# Substitutions in an antibody Fv against a GNAT family acetyltransferase

A surface that mixes carboxylates, basic side chains and aromatic rings poses an awkward problem: a binder must cover the nonpolar patches without burying charges unpaired. Here that surface belonged to a GNAT family acetyltransferase from unclassified Lachnospiraceae, possibly one domain of the protein. All structures were modelled, and every effect reflects a computed assessment of the interface, with nothing measured.

Target sequence: MTKREDLLSLGFYERSPYTGSDGQMRYRIAKEEDKEAGTKELVCTIWPGPYSFDHTDDTQKITFRADFSEDGMNEIITWLNQKSDDYQDNPAYGIHD

Starting Fv: VH: QVQLVESGGGVVQPGRSLRLSCAASGFTLSEYTMHWVRQAPGKGLEWVAVILKVYGKTYYTDSVKGRFTISRDNSKNTLYLQMNTLRAEDTAVYYCARRPDSISYSRYYYEDVWGKGTTVTVSS VL: DIQMTQSPSSLSASVGDRVTITCRASQSVLFLLNWYQQKPGKAPKLLIYAARYLQSGVPSRFSGSGSGTDFTLTISSLQPEDFATYYCQQTFKYPSTFGGGTKVEIK

Predicted structure:
């Protein structure tokens, strides 16, 4: 289970993405700004591993976007916890870490 | 173009088995989460089963658990629903569907694709 | 399981009317909710995904709103071709669940 205290303050995300995991589920939370639309979002991506975000095929990724705010972080946490079980039952032969 | 075509429906007696097929074209089936949805005559839509793109993990509606098995054959680009121990309440049109697991913020990547359905009638 | 309560179960309206259909979830589904249109003898057709985004090819008279537990589909000016049954579906949690449907009849 991912909790708010497992994640960093919004000030951190102003400058840097954060990569974490919940068992075999890996996730990355990053700020994205769309200057044309004037929007600022938290973007959470999940994938099964074993590779880093940059070395994982996009077809293995699922993304959730929320407002850059504490409410947005709480939605991301809710979504991560709902998705967590989907990623824990590797059928024993292919997933490491 | 992206297309799904179901087959294998028919009239069967209770307790018998059927296997439904859903042939996919225009996309690689294993890159997407795939679903079966059914609709009994004169009734609403009921979600039946899913096979996830992640690990091929499966989930079922309670009324079919232990009786139905969703699977795929990636070499044939085909989704299956094995229906064992059929009951009268399983009588329905069965649709296969390609649907995202969750919102992708790739705003350009939401294509919901349904087949036209195949009819299963379970009667004595 | 998440129950989806859709209302009304049926309605009758005239061409040009504004039609509103509601859907309530038994617990939050964030904004992971789809709206479908189904005409007799046809597969469902996606209208709205993620509560508010219009699927390609769907007329702009359709719109969706809401998040959490309360959702609305609106048809701003009902047309004769909008005679159909409409379903909401939550896509947040398995088993995924549909509302009971709203049959829209044109007077």
């Amino acid at each position: 289970m991912t909790k708010r205290e497992d994640l960093l303050s919004l000030g951190f995300y102003e400058r840097s993405p954060y990569t974490g995991s919940d068992g075999q589920m890996r996730y990355r939370i990053a700020k994205e700004e769309d200057k044309e639309a004037g929007t600022k979002e938290l973007v959470c991506t999940i994938w099964p591993g074993p590779y880093s975000f940059d070395h994982t095929d996009d077809t293995q990724k699922i993304t959730f976007r929320a407002d850059f705010s504490e409410d947005g972080m709480n939605e991301i946490i809710t979504w991560l916890n709902q998705k967590s079980d989907d990623y824990q039952d590797n059928p024993a032969y292919g997933i490491h870490d | 173009q992206v297309q799904l075509v179901e087959s294998g429906g028919g009239v069967v007696q209770p307790g018998r088995s059927l296997r439904l097929s859903c042939a996919a074209s225009g996309f690689t089936l294993s890159e997407y989460t795939m679903h079966w949805v059914r609709q009994a005559p004169g009734k609403g839509l009921e979600w039946v089963a899913v096979i996830l793109k992640v690990y091929g993990k499966t989930y079922y509606t309670d009324s079919v658990k232990g009786r139905f098995t969703i699977s795929r054959d990636n070499s044939k680009n085909t989704l299956y629903l094995q229906m064992n121990t059929l009951r009268a309440e399983d009588t329905a049109v069965y649709y296969c569907a390609r649907r995202p697991d969750s919102i992708s913020y790739s705003r350009y990547y939401y294509e919901d694709v349904w087949g036209k359905g195949t009819t299963v009638t379970v009667s004595s | 399981d998440i129950q989806m309560t859709q209302s009304p179960s049926s309605l009758s309206a005239s061409v040009g009317d504004r039609v509103t259909i509601t859907c309530r979830a038994s617990q939050s589904v964030l904004f992971l909710l789809n709206w479908y249109q189904q005409k007799p003898g046809k597969a469902p057709k996606l209208l709205i995904y993620a509560a508010r985004y219009l699927q390609s090819g769907v007329p702009s008279r359709f719109s969706g709103s809401g998040s959490g537990t309360d959702f609305t589909l609106t048809i701003s000016s009902l047309q004769p071709e909008d005679f159909a049954t409409y379903y909401c579906q939550q896509t947040f949690k398995y088993p995924s669940t549909f509302g009971g449907g709203t049959k829209v009849e044109i007077k």

HC and LC denote the antibody's heavy and light chains, each numbered sequentially. Each variant was compared with the parent sequence, the best design up to that point.

## HC E to H at position 31 and Y to F at position 55

HC E31, in CDR-H1, lay against target T59, and HC Y55, in CDR-H2, against target P48, Y87, N90 and P91. The predicted effect was positive, and this variant became the parent sequence.

The histidine kept T59, and the phenylalanine kept all but P91. The tyrosine hydroxyl therefore seemed dispensable, though neither substitution could be credited alone.

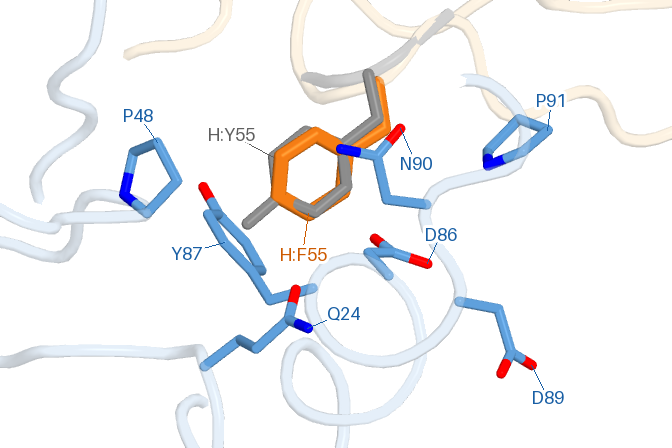
HC Y to F at position 55 near target P48, Y87, N90 and P91, with the old side chain gray, the new one orange and target residues blue. Only one of the repeated predictions is pictured each time, with dashes for its possible hydrogen bonds; the description keeps to bonds found in a majority of the models.

## HC R to K at position 107

HC R107, in CDR-H3, had no persistent contact in the parent sequence. The prediction was essentially unchanged, and arginine stayed. Lysine formed a salt bridge with target E41 but also lay against target R65, whose like charge may have offset the gain.

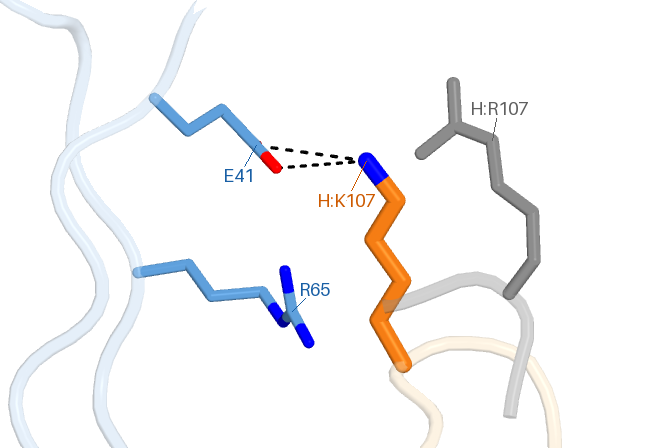
HC R to K at position 107, overlaid, with target E41 and R65.

## LC L to W at position 32

LC L32, in CDR-L1, rested on target F64. The calculation disfavored tryptophan. The indole reached both F64 and W79, but LC L30 lost target W79 and LC F92 lost target T78, suggesting that the larger ring displaced its neighbors.

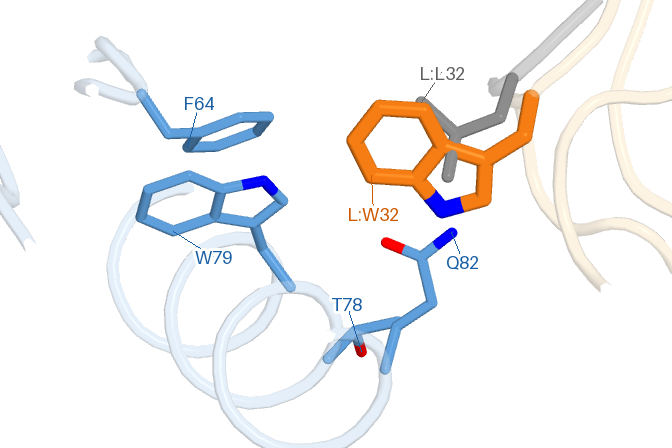
LC L to W at position 32, overlaid, with target F64, T78, W79 and Q82.

## HC I to E at position 103

HC I103, in CDR-H3, made a main-chain hydrogen bond to the target strand at T63. The variant came out level and was not kept. Glutamate preserved that bond, touched target W79 and paired with target K83. The cost of desolvating a carboxylate may have cancelled those additions.

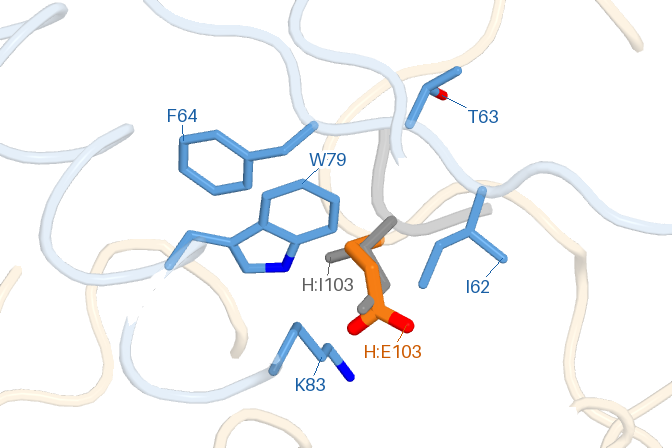
HC I to E at position 103, with target T63, W79 and K83.

## HC S to R at position 106

HC S106, also in CDR-H3, only grazed target R65. Arginine made no appreciable difference to the prediction, so serine remained. The new side chain merely brushed target D58, and a salt bridge that appeared between LC R52 and target E41 brought no net benefit.

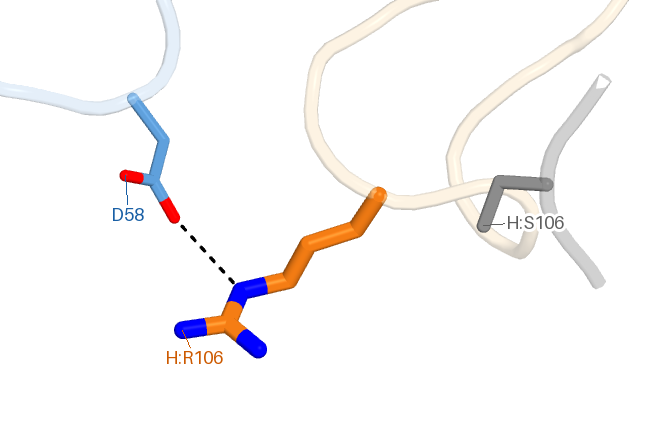
HC S to R at position 106, overlaid, with target D58.

## LC F to V at position 92

LC F92, in CDR-L3, covered T78 and Q82 on a target helix. Valine came out behind in the prediction. It scarcely reached Q82, and LC K93 lost that residue too. A short, branched side chain was probably unable to cover this helix face.

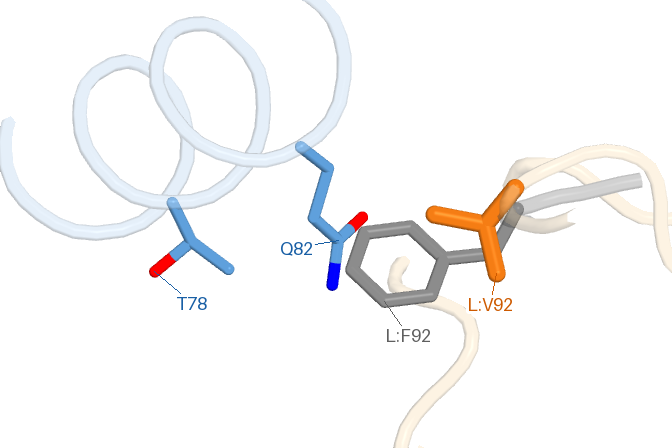
LC F to V at position 92, with target T78 and Q82.

## HC S to A at position 102 and Y to R at position 105; LC L to G at position 30

HC S102 lightly touched target I62 and T63, and HC Y105 leaned on target R65. LC L30 contacted target F64, E75, T78 and W79. Together the substitutions had a negative predicted effect.

The Fv shifted, and HC A102 took over the main-chain bond to T63 from HC I103. The arginine found no lasting partner, and the glycine barely met T78. Lost packing was a plausible cause, but the three effects could not be separated.

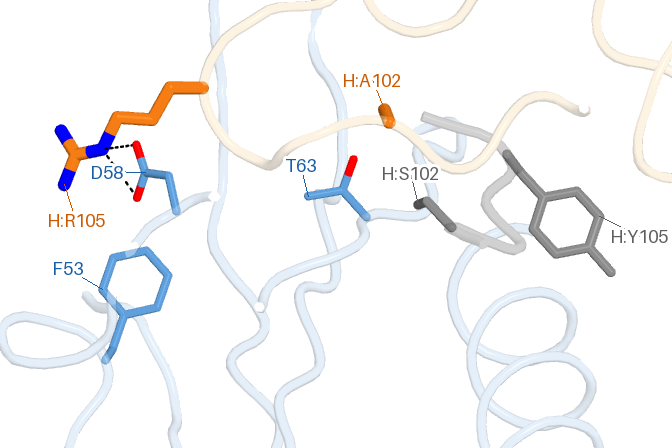
HC Y to R at position 105 and S to A at position 102, overlaid, with target F53, D58 and T63.

## HC I to Y at position 103; LC Y to R at position 53

HC I103 held the backbone of target T63, while LC Y53, in CDR-L2, had no consistent contact. This pair was disfavored by the calculation.

Tyrosine kept the backbone bond and added contacts with T63, and arginine paired with target E41, while LC L30 lost target W79. These contacts did not clearly explain the decline.

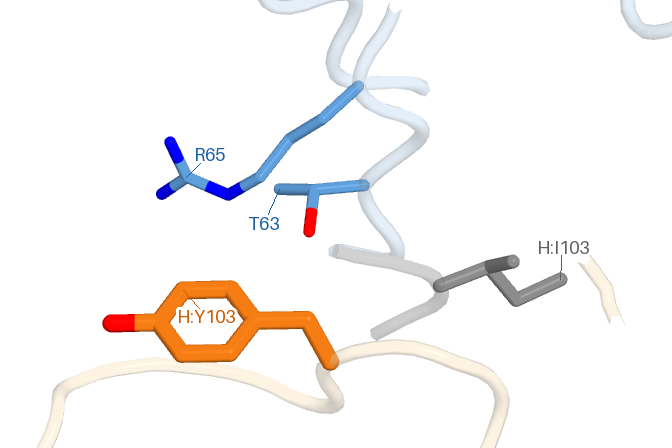
HC I to Y at position 103, overlaid, with target T63 and R65.

## HC Y to D at position 108; LC L to Y at position 30 and F to W at position 92

HC Y108, in CDR-H3, had no stable partner. LC L30 lay against target F64, E75, T78 and W79, and LC F92 against T78 and Q82. The combination came out ahead in the prediction and became the parent sequence.

The Fv settled into a new pose. LC Y30 rested on T78, LC W92 packed against Q82 and hydrogen-bonded to it through its backbone, and HC D108 made no steady contact. HC S102 now bonded to the backbone of target T63, while HC I103 gained packing on F64 and a second main-chain bond, to target R65. Fuller pairing with the strand may have driven the gain, though no substitution was isolated.

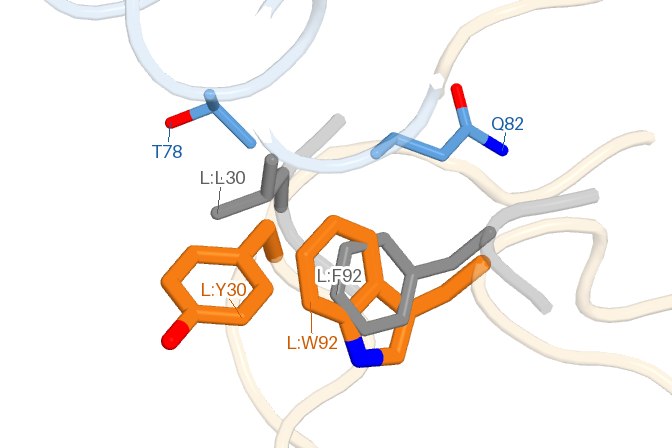
LC L to Y at position 30 and F to W at position 92, overlaid, with target T78 and Q82.

## HC F to I at position 55 and I to S at position 103; LC R to K at position 52

HC F55 contacted target P48, Y87, N90 and P91, and HC I103 held target T63, F64 and R65. LC R52, in CDR-L2, paired with target E75. The predicted effect was strongly negative.

The pose moved, and the isoleucine sat against target D86 and Y93 instead. Serine lost both main-chain bonds, and lysine lost the salt bridge. Three anchors had been disturbed at once, and any of them could have mattered.

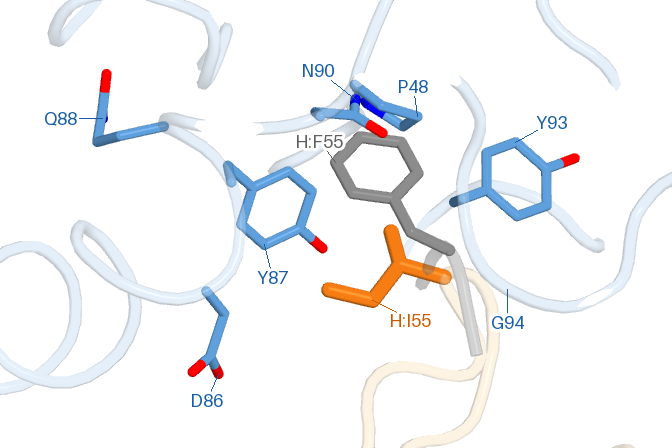
HC F to I at position 55, with target P48, D86, Y87 and Y93.

## HC D to G at position 101

HC D101, in CDR-H3, lay against target I62. Glycine fell far behind in the prediction. That contact vanished, and both HC S102 and HC I103 lost their hydrogen bonds to target T63. Aspartate probably helped hold the loop in a shape that glycine was too flexible to maintain.

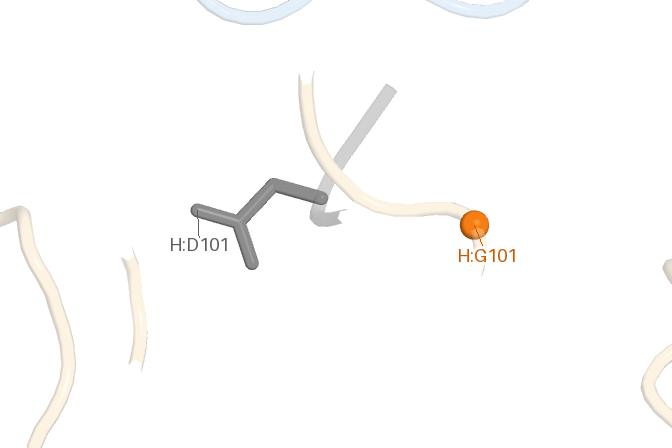
HC D to G at position 101, overlaid, with no target residue close enough to draw.

## HC S to E at position 106

In the current parent sequence, HC S106 hydrogen-bonded to target E41. The calculation disfavored glutamate here. It found no partner, HC S102 let go of target T63, and HC I103 lost its bond to target R65. Repulsion from E41 may have unsettled the loop. Arginine, tolerated in the earlier pose, would not have faced that repulsion.

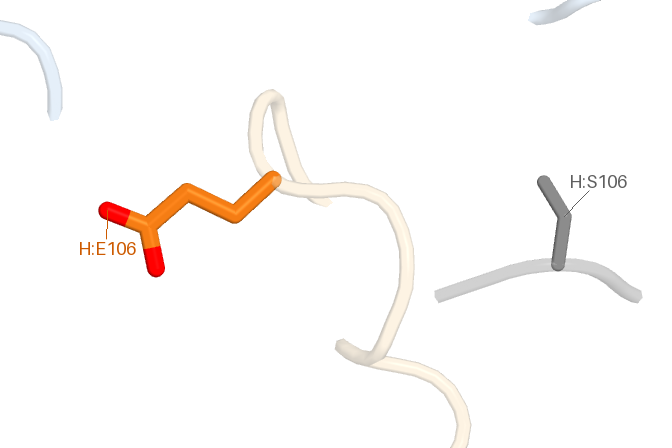
HC S to E at position 106, overlaid, with no target residue within drawing range.

## LC Y to R at position 53

LC Y53 now just brushed target E75. Made alone, this substitution was favored by the calculation and entered the parent sequence.

Arginine formed a salt bridge with E75 and a hydrogen bond to the backbone of target R65, apparently outweighing several lost CDR-H3 contacts. In the earlier, disfavored pair it had reached target E41 instead, so either the pose or the accompanying tyrosine could explain the difference.

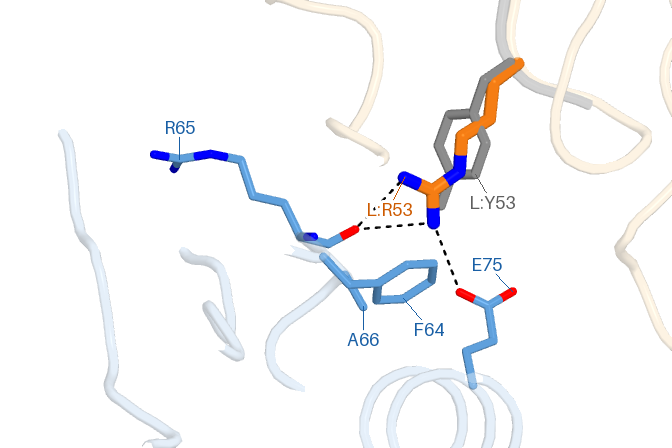
LC Y to R at position 53, with target R65 and E75.

## HC F to V at position 55

HC F55 still spanned target P48, Y87, N90 and P91. For valine, the predicted effect was negative. It kept Y87 and N90 but missed both prolines, while HC K53 and HC K57 lost bonds to the target backbone at T59 and D86, respectively. A broad ring seemed to suit this patch better than a branched aliphatic group.

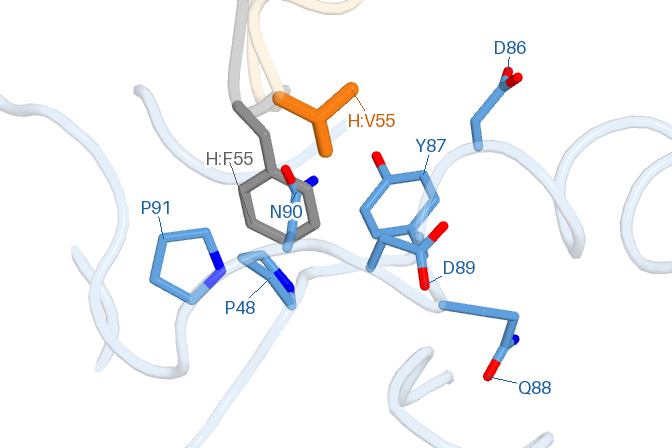
HC F to V at position 55, with target P48, Y87, N90 and P91.

## HC S to R at positions 102 and 104

HC S102 bonded to the backbone of target T63, and HC S104 skimmed target R65. The double substitution came out behind in the prediction.

The arginines made only glancing contacts, HC R102 with target K61 and I62 and HC R104 with target D58. HC I103 lost its bond to T63, and LC W92 its bond to target Q82. Added bulk or charge may have loosened the strand pairing.

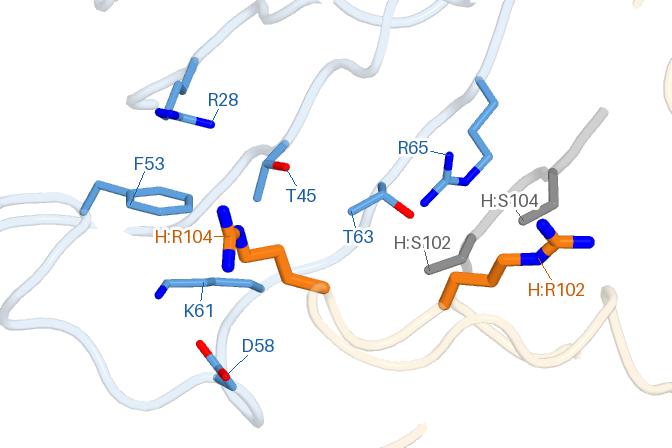
HC S to R at positions 102 and 104, overlaid, with target D58, K61, T63 and R65.

## The resulting design

The best design carried HC H31, F55 and D108 with LC Y30, R53 and W92. It came out far ahead of the start, with a confidently predicted interface in which HC D108 now paired with target R65.

Final Fv: VH: QVQLVESGGGVVQPGRSLRLSCAASGFTLSHYTMHWVRQAPGKGLEWVAVILKVFGKTYYTDSVKGRFTISRDNSKNTLYLQMNTLRAEDTAVYYCARRPDSISYSRDYYEDVWGKGTTVTVSS VL: DIQMTQSPSSLSASVGDRVTITCRASQSVYFLLNWYQQKPGKAPKLLIYAARRLQSGVPSRFSGSGSGTDFTLTISSLQPEDFATYYCQQTWKYPSTFGGGTKVEIK

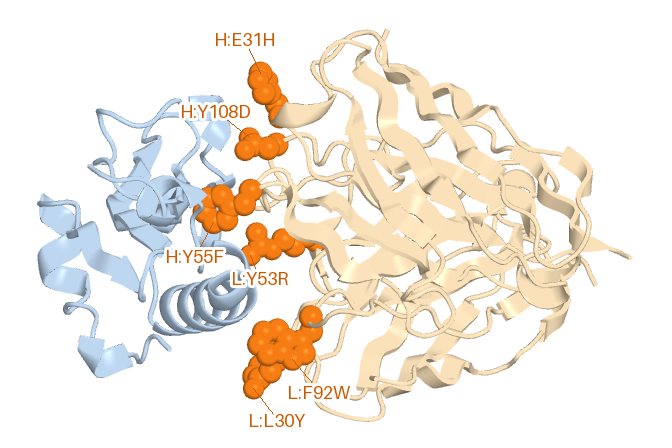
The final complex, with the target pale blue, the Fv pale orange and substituted side chains as orange spheres.

## What this target asks of a binder

The predictions favored main-chain pairing between CDR-H3 and the target strand at T63 and R65, supported by HC D101, a serine at HC 102 and I103 against target F64. They also favored an aromatic ring at HC 55 over target P48, Y87, N90 and P91, and a large aromatic at LC 92 against target Q82. Arginine at LC 53 was favored where it could join LC R52 at target E75. HC K53, K57 and Y59 supplied further modelled hydrogen bonds around target T59 and D86, although they were never varied.

The calculations argued against glycine at HC 101, valine at HC 55 or LC 92, tryptophan at LC 32, glutamate at HC 106 near target E41, and arginines together at HC 102 and 104. An extra salt bridge often brought no predicted gain, whereas every variant that lost a main-chain bond from HC 103 to the strand was disfavored.